# Antibody Fv substitutions against a RelE/ParE family toxin

The target was a type II toxin-antitoxin system RelE/ParE family toxin from Rhodospirillales.

Target sequence: MRITFSPAAQTDLEEIGDAIASDNPSRAISFIQEIRQHCDAIVTAPRAAPERNDLAPGLRMLVHGNYLIFYRILDREIRIERVLHGARNILALLG

Starting Fv, numbered sequentially along each chain: VH: EVQLVESGGGLVQPGGSLRLSCAASGFTLSDYYMHWVRQAPGKGLEWVAKILASAGRTYYADSVKGRFTISADTSKNTAYLQMNSLRAEDTAVYYCSREDPYLLSFYLDYWGQGTLVTVSS VL: DIQMTQSPSSLSASVGDRVTITCRASQDIYNYLAWYQQKPGKAPKLLIYSADRLQSGVPSRFSGSRSGTDFTLTISSLQPEDFATYYCQQGSFFGPYTFGQGTKVEIK

Structure prediction before any mutation:
Amino acid sequence: MRITFSPAAQTDLEEIGDAIASDNPSRAISFIQEIRQHCDAIVTAPRAAPERNDLAPGLRMLVHGNYLIFYRILDREIRIERVLHGARNILALLG
Amino acid sequence: EVQLVESGGGLVQPGGSLRLSCAASGFTLSDYYMHWVRQAPGKGLEWVAKILASAGRTYYADSVKGRFTISADTSKNTAYLQMNSLRAEDTAVYYCSREDPYLLSFYLDYWGQGTLVTVSS
Amino acid sequence: DIQMTQSPSSLSASVGDRVTITCRASQDIYNYLAWYQQKPGKAPKLLIYSADRLQSGVPSRFSGSRSGTDFTLTISSLQPEDFATYYCQQGSFFGPYTFGQGTKVEIK
């Protein structure tokens, strides 16, 4: 089972990384590495994270610091759907 | 079958300009990061730039920022490298290559055969 | 910027030898490390991605490993077609991508 990142998740990471890089380019790089490493851990227990069917069918959520990682379990992959700062209007952004 | 074919290399004087093309077949170019990587004669590999055309995102090595522009024409399934203000140290074989953006793994799975750019007086 | 220090710069070996090439990253790069083979006058060819994953169509005598910031490419039994230059490469979401200096493997 492999990890993939949706187009929206990539845009999320780019926006987060750009904001970090304005003050700390090195931290923008390490943040993306941390997210990818956290997502790799999903493979060991894909169904351990809480379901958020209230937001969208089949969606699961992980916490990474001040960020939320949303993913789905698909046939041969775990797809990361979004990476969002926890202070944002999550419902509006997942719509 | 994935194929990448570079063209547009040649001899140019310092300060001159050249445009390289990378024609892609066997995949939709705009869904992948397309890269340029160069290799000076007898030297190692140096990354130049990448583009994800579907997202309109470009990134450049510091050595070429402000002088080179990577672009794509999705209707022709072709990436380009516009090289301006060329210097002797830009002399190299220029390869195009691709990266699957959905894997977030940062490796180049297919490469073209390269096109030679010589910057000389 | 992340520096990739590759060693050795060259080595001589015989067919059947076990060959080991090392790459060290100047900082943690997780498993974002690839290995490429390049023969004279040819484009590089991907061998290993994500530090230890073998690319489709690459012989199983090639393997990769990671220990912290140290990465190793191993050829378990060198074949005549394996005489080439090998490069490691790291990458990041925003760039830059950085290659090691290369290791030339020559016939003894």

All structures and binding outcomes described here were predicted by computation, not measured.

Variant 1. VL Y32F removed the hydroxyl from a CDR-L1 tyrosine that lay against target Q33 and R36. Predicted affinity increased, and this variant became the reference. The phenylalanine kept both contacts, while nearby VL Y30 gained packing with target Q33 and lost its hydrogen bond to D40. The ring alone probably sufficed here, sparing the cost of burying a hydroxyl with no target partner.

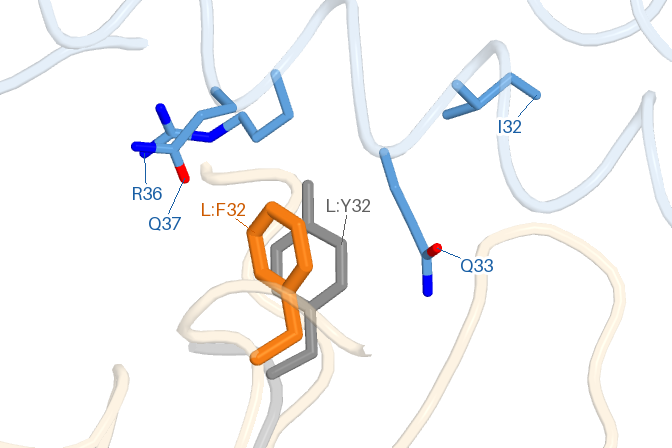
VL Y32F beside target I32, Q33, R36 and Q37, with the old side chain in gray, the new one in orange and target residues in blue. Dashes in these pictures mark polar contacts in a single prediction; a bond that most other predictions lack is treated as absent in the text.

Variant 2. VH L52R replaced a CDR-H2 leucine that only grazed target Q10 and E14. The variant ranked better and was carried forward as the reference. The arginine formed a salt bridge with target E14, which also gained a hydrogen bond from VH Y33. A long, positive side chain likely suited this acidic spot better than a hydrophobic one.

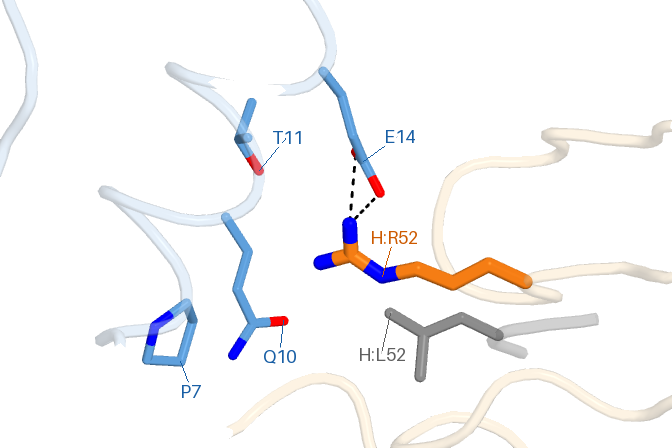
VH L52R with target P7, Q10, T11 and E14.

Variant 3. VH Y102F altered a CDR-H3 tyrosine that rested on target T4, hydrogen-bonded to E77 and paired backbone to backbone with F5. The substitution was predicted to be neutral, leaving the reference in place. Phenylalanine preserved the backbone pairing, traded T4 for P7 and could not bond to E77, suggesting that the hydroxyl contributed little.

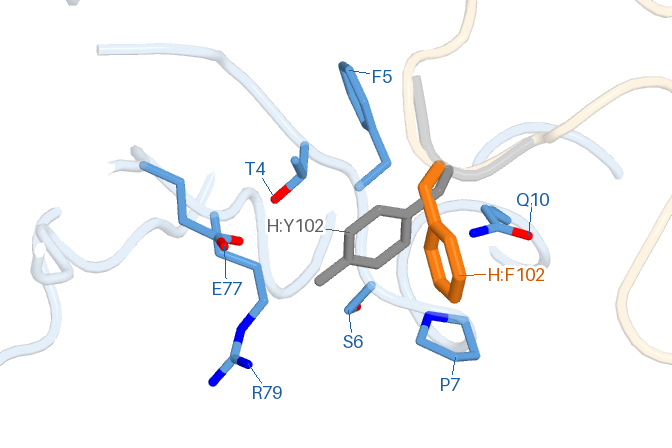
VH Y102F with target T4, F5, S6, P7, Q10, E77 and R79.

Variant 4. VH R52H put histidine in place of the arginine that formed a salt bridge with target E14. This ranked worse than the reference and was dropped. Histidine touched target Q10 and hydrogen-bonded to both Q10 and E14. Being shorter and mostly uncharged, it apparently could not replace the ion pair.

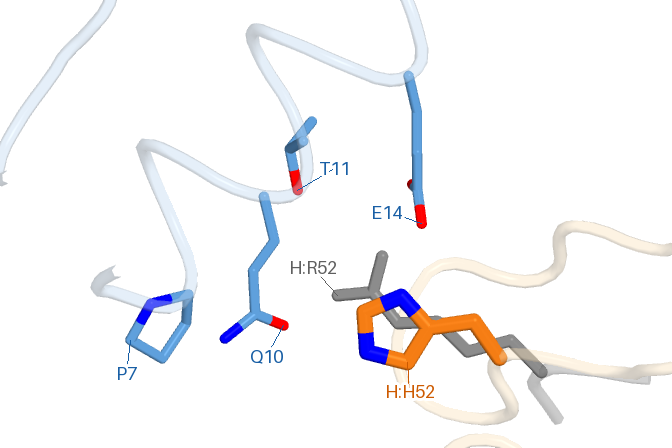
VH R52H with target P7, Q10, T11 and E14.

Variant 5. VH L104V shortened a CDR-H3 leucine nestled against target F5, L13 and R36. Predicted affinity decreased sharply, so leucine stayed. Valine touched target I3, F5, R36 and D40, with a backbone hydrogen bond to R36, but missed L13. VH F106 also lost target I32. The shorter, β-branched side chain probably fitted the hydrophobic site poorly despite its new neighbors.

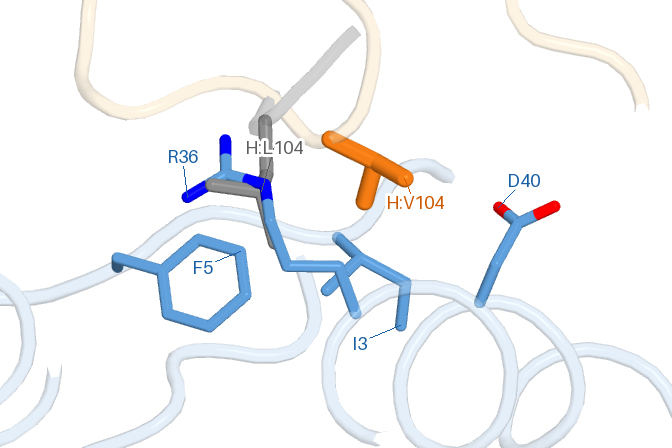
VH L104V with target I3, F5, R36 and D40, the old binder superimposed on the new pose.

Variant 6. VH P101T exchanged a CDR-H3 proline that leaned on target Q10. The substitution was predicted to be deleterious and was not kept. Threonine hydrogen-bonded to Q10, but VH Y102 lost target T4 and E77 while gaining P7, and VH F106 lost I32. Proline may have helped by restraining the loop's shape.

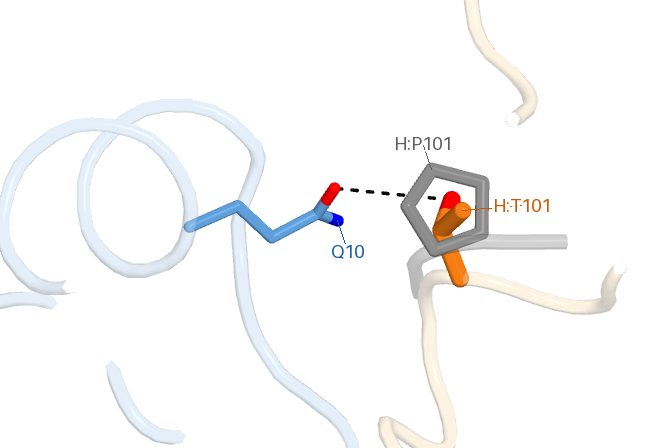
VH P101T with target Q10.

Variant 7. VL F94N replaced a CDR-L3 ring that covered target G17 and A28. The variant ranked about level with the reference, which was retained. Asparagine contacted G17 alone, while VH R52 gained a hydrogen bond to target T11 and VH R57 a salt bridge to E15. Either the ring added little or these gains offset its loss.

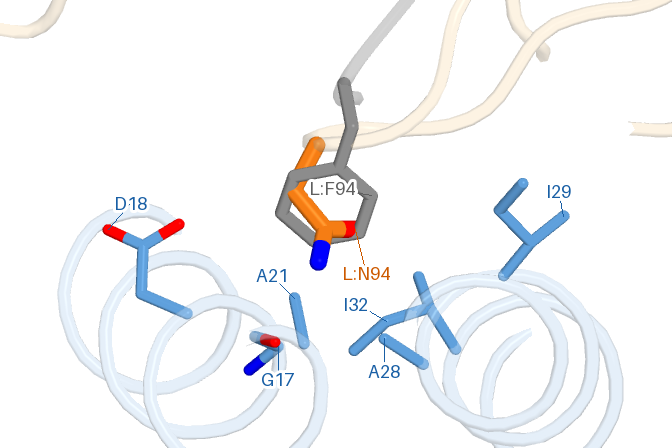
VL F94N with target G17, D18, A21, A28, I29 and I32.

Variant 8. VL F93W enlarged the adjacent CDR-L3 ring, which sat against target L13, E14 and I32. Predicted affinity was essentially unchanged, and phenylalanine remained. Tryptophan engaged the same residues, so the site seemed to have room for a larger aromatic without rewarding it.

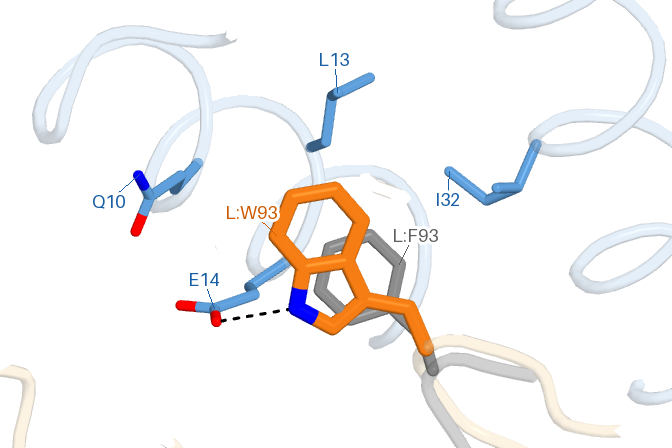
VL F93W with target Q10, L13, E14 and I32.

Variant 9. VH L104Y introduced an aromatic side chain where leucine met target F5, L13 and R36. It was predicted to be severely damaging and was discarded. Tyrosine kept those contacts and added target I32 and a backbone hydrogen bond to R36, while VH F106 lost I32. The contacts alone did not explain so large a drop, though a rigid ring with a polar tip may have crowded the site.

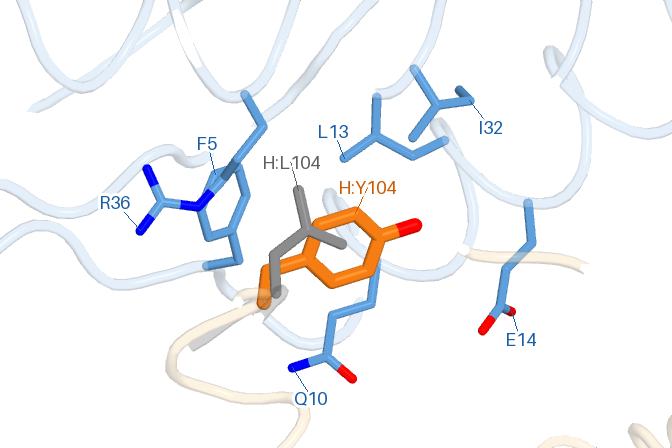
VH L104Y with target F5, Q10, L13, E14, I32 and R36.

Variant 10. VH L104H placed a polar ring at the same position, again replacing the leucine against target F5, L13 and R36. The variant ranked far worse, and the reference stood. Histidine still touched F5 and R36 and hydrogen-bonded to Q10 and, through its backbone, to R36, but it lost L13. Polar bonds probably could not make up for leucine's nonpolar fit.

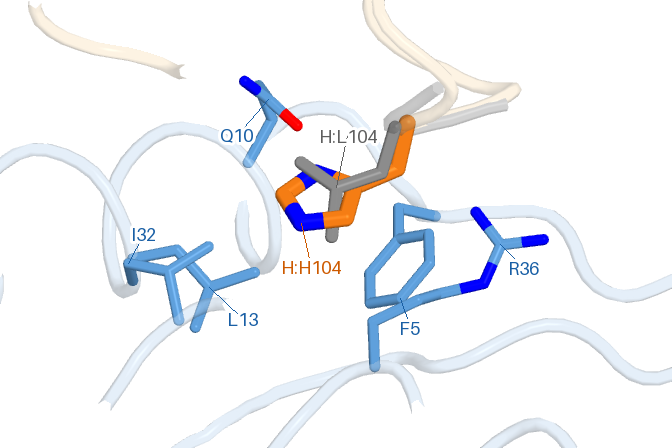
VH L104H with target F5, Q10, L13, I32 and R36.

Variant 11. VH S105L enlarged a CDR-H3 serine that just brushed target R36. The substitution was predicted to be tolerated but offered no advantage and was not adopted. Leucine settled against R36 while VL Y30 lost its contact with that residue, so one interaction may simply have replaced another.

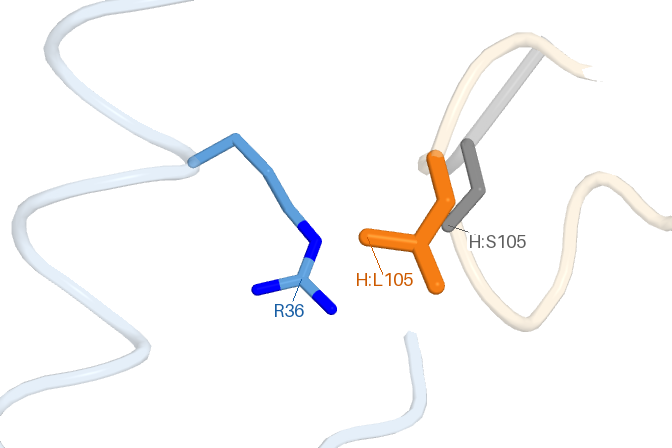
VH S105L with target R36.

Variant 12. VH L104G deleted the side chain that contacted target F5, L13 and R36. Predicted affinity fell steeply, and leucine was retained. Glycine made only a backbone hydrogen bond to R36, probably leaving a cavity and a looser loop. Taken with valine, tyrosine and histidine, this suggested that the site needed leucine's size and shape as well as its hydrophobicity.

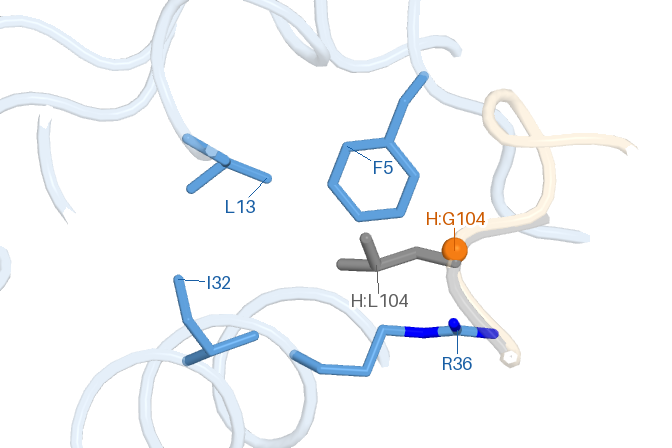
VH L104G with target F5, L13, I32 and R36.

Variant 13. VH R57I removed a CDR-H2 arginine that lay along target E14 and formed salt bridges with E14 and D18. The substitution was predicted to be strongly deleterious, so the reference was kept. Isoleucine still touched E14, but the salt bridges disappeared, as did the hydrogen bond from VH Y33 to E14. Charge pairing with this acidic helix face was likely arginine's main contribution.

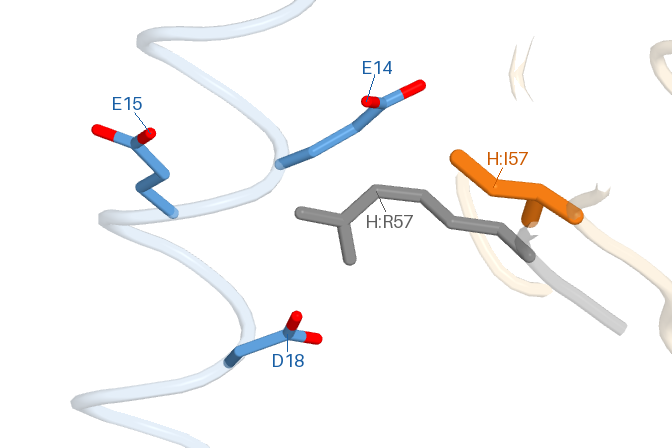
VH R57I with target E14, E15 and D18.

Variant 14. VH Y33H changed a CDR-H1 tyrosine that hydrogen-bonded to target E14. The ranking hardly moved, and tyrosine stayed. Histidine made no persistent contact with the target. The lost bond was probably dispensable because VH R52 and R57 already engaged E14.

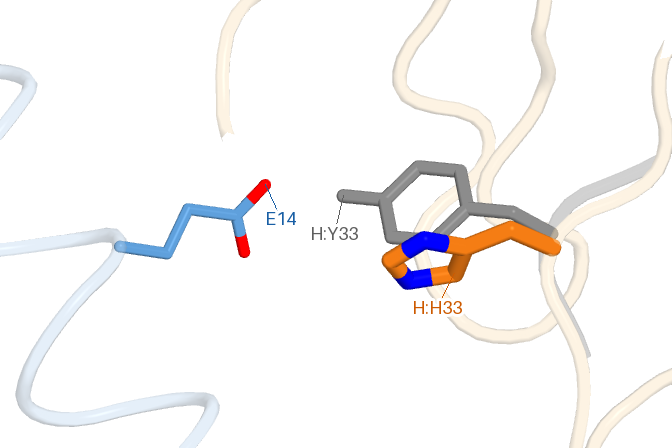
VH Y33H with target E14.

Variant 15. VH L103F replaced a CDR-H3 leucine whose contact with the target was a backbone hydrogen bond to R36. This was predicted to be beneficial, and the variant became the reference. Phenylalanine kept that bond and spread onto target R2 and T4. Hydrogen bonds also appeared from VL N31 to target R36, VL Y49 to R2 and VH Y59 to D18. The broad ring likely covered strand surface that leucine had left unused.

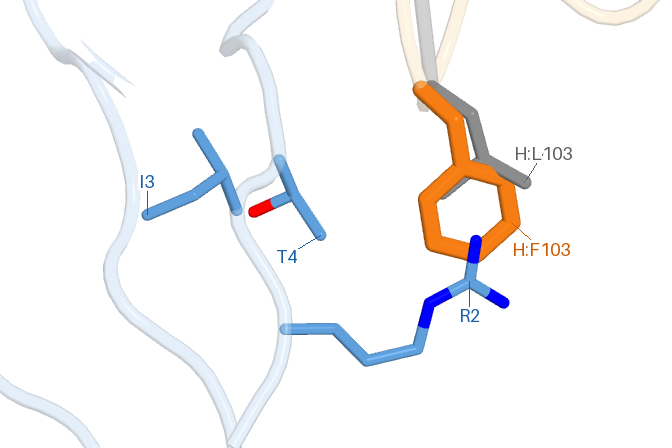
VH L103F with target R2, I3 and T4.

Variant 16. VL F32Y restored the original tyrosine where phenylalanine now rested on target I32, Q33 and R36. Predicted affinity decreased greatly, and the reversal was rejected. Tyrosine kept Q33 and R36 but lost I32, while VL N31 and VH L104 lost their hydrogen bond and packing, respectively, with R36. As in variant 1, the hydroxyl appeared ill-suited to this site, here perhaps unsettling its neighbors too.

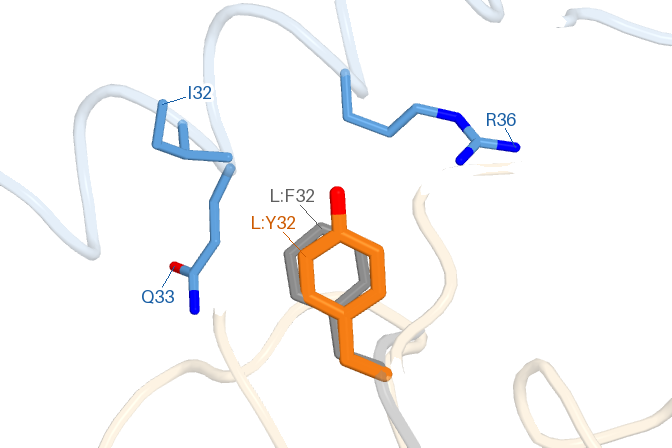
VL F32Y with target I32, Q33 and R36.

The best design was variant 15, combining VL Y32F with VH L52R/L103F. It ranked far better than the starting Fv, and its interface was predicted with confidence.

Final sequence: VH: EVQLVESGGGLVQPGGSLRLSCAASGFTLSDYYMHWVRQAPGKGLEWVAKIRASAGRTYYADSVKGRFTISADTSKNTAYLQMNSLRAEDTAVYYCSREDPYFLSFYLDYWGQGTLVTVSS VL: DIQMTQSPSSLSASVGDRVTITCRASQDIYNFLAWYQQKPGKAPKLLIYSADRLQSGVPSRFSGSRSGTDFTLTISSLQPEDFATYYCQQGSFFGPYTFGQGTKVEIK

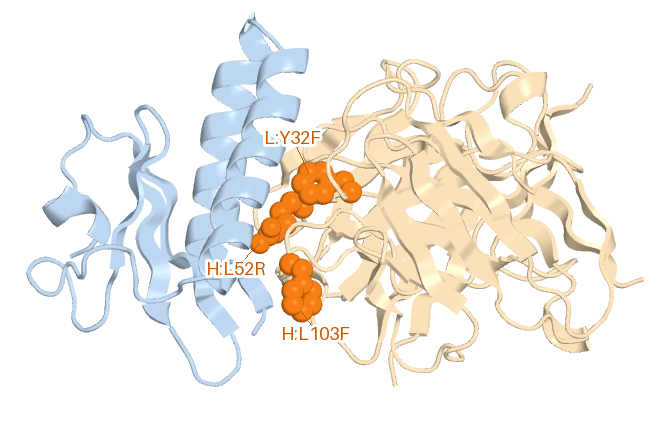
The final complex, with the target in pale blue, the binder in pale orange and the side chains that differ from the start as orange spheres.

Against this target, the predictions favored positive charge opposite the acidic helix face, with arginine at VH 52 for target E14 and at VH 57 for E14 and D18. They favored leucine at VH 104 against target F5 and R36, phenylalanine at VL 32 against I32, Q33 and R36, and phenylalanine at VH 103 over R2 and T4. Proline was preferred to threonine at VH 101, next to the backbone pairing between VH 102 and target F5. VH 33, 102 and 105 and VL 93 and 94 each tolerated the one alternative tried.

The predictions argued most strongly against a smaller, aromatic or polar replacement for VH L104, losing the charge at VH 57, and restoring the hydroxyl at VL 32. New hydrogen bonds were a poor guide to predicted affinity when they came at the cost of a salt bridge or a well-fitted nonpolar side chain.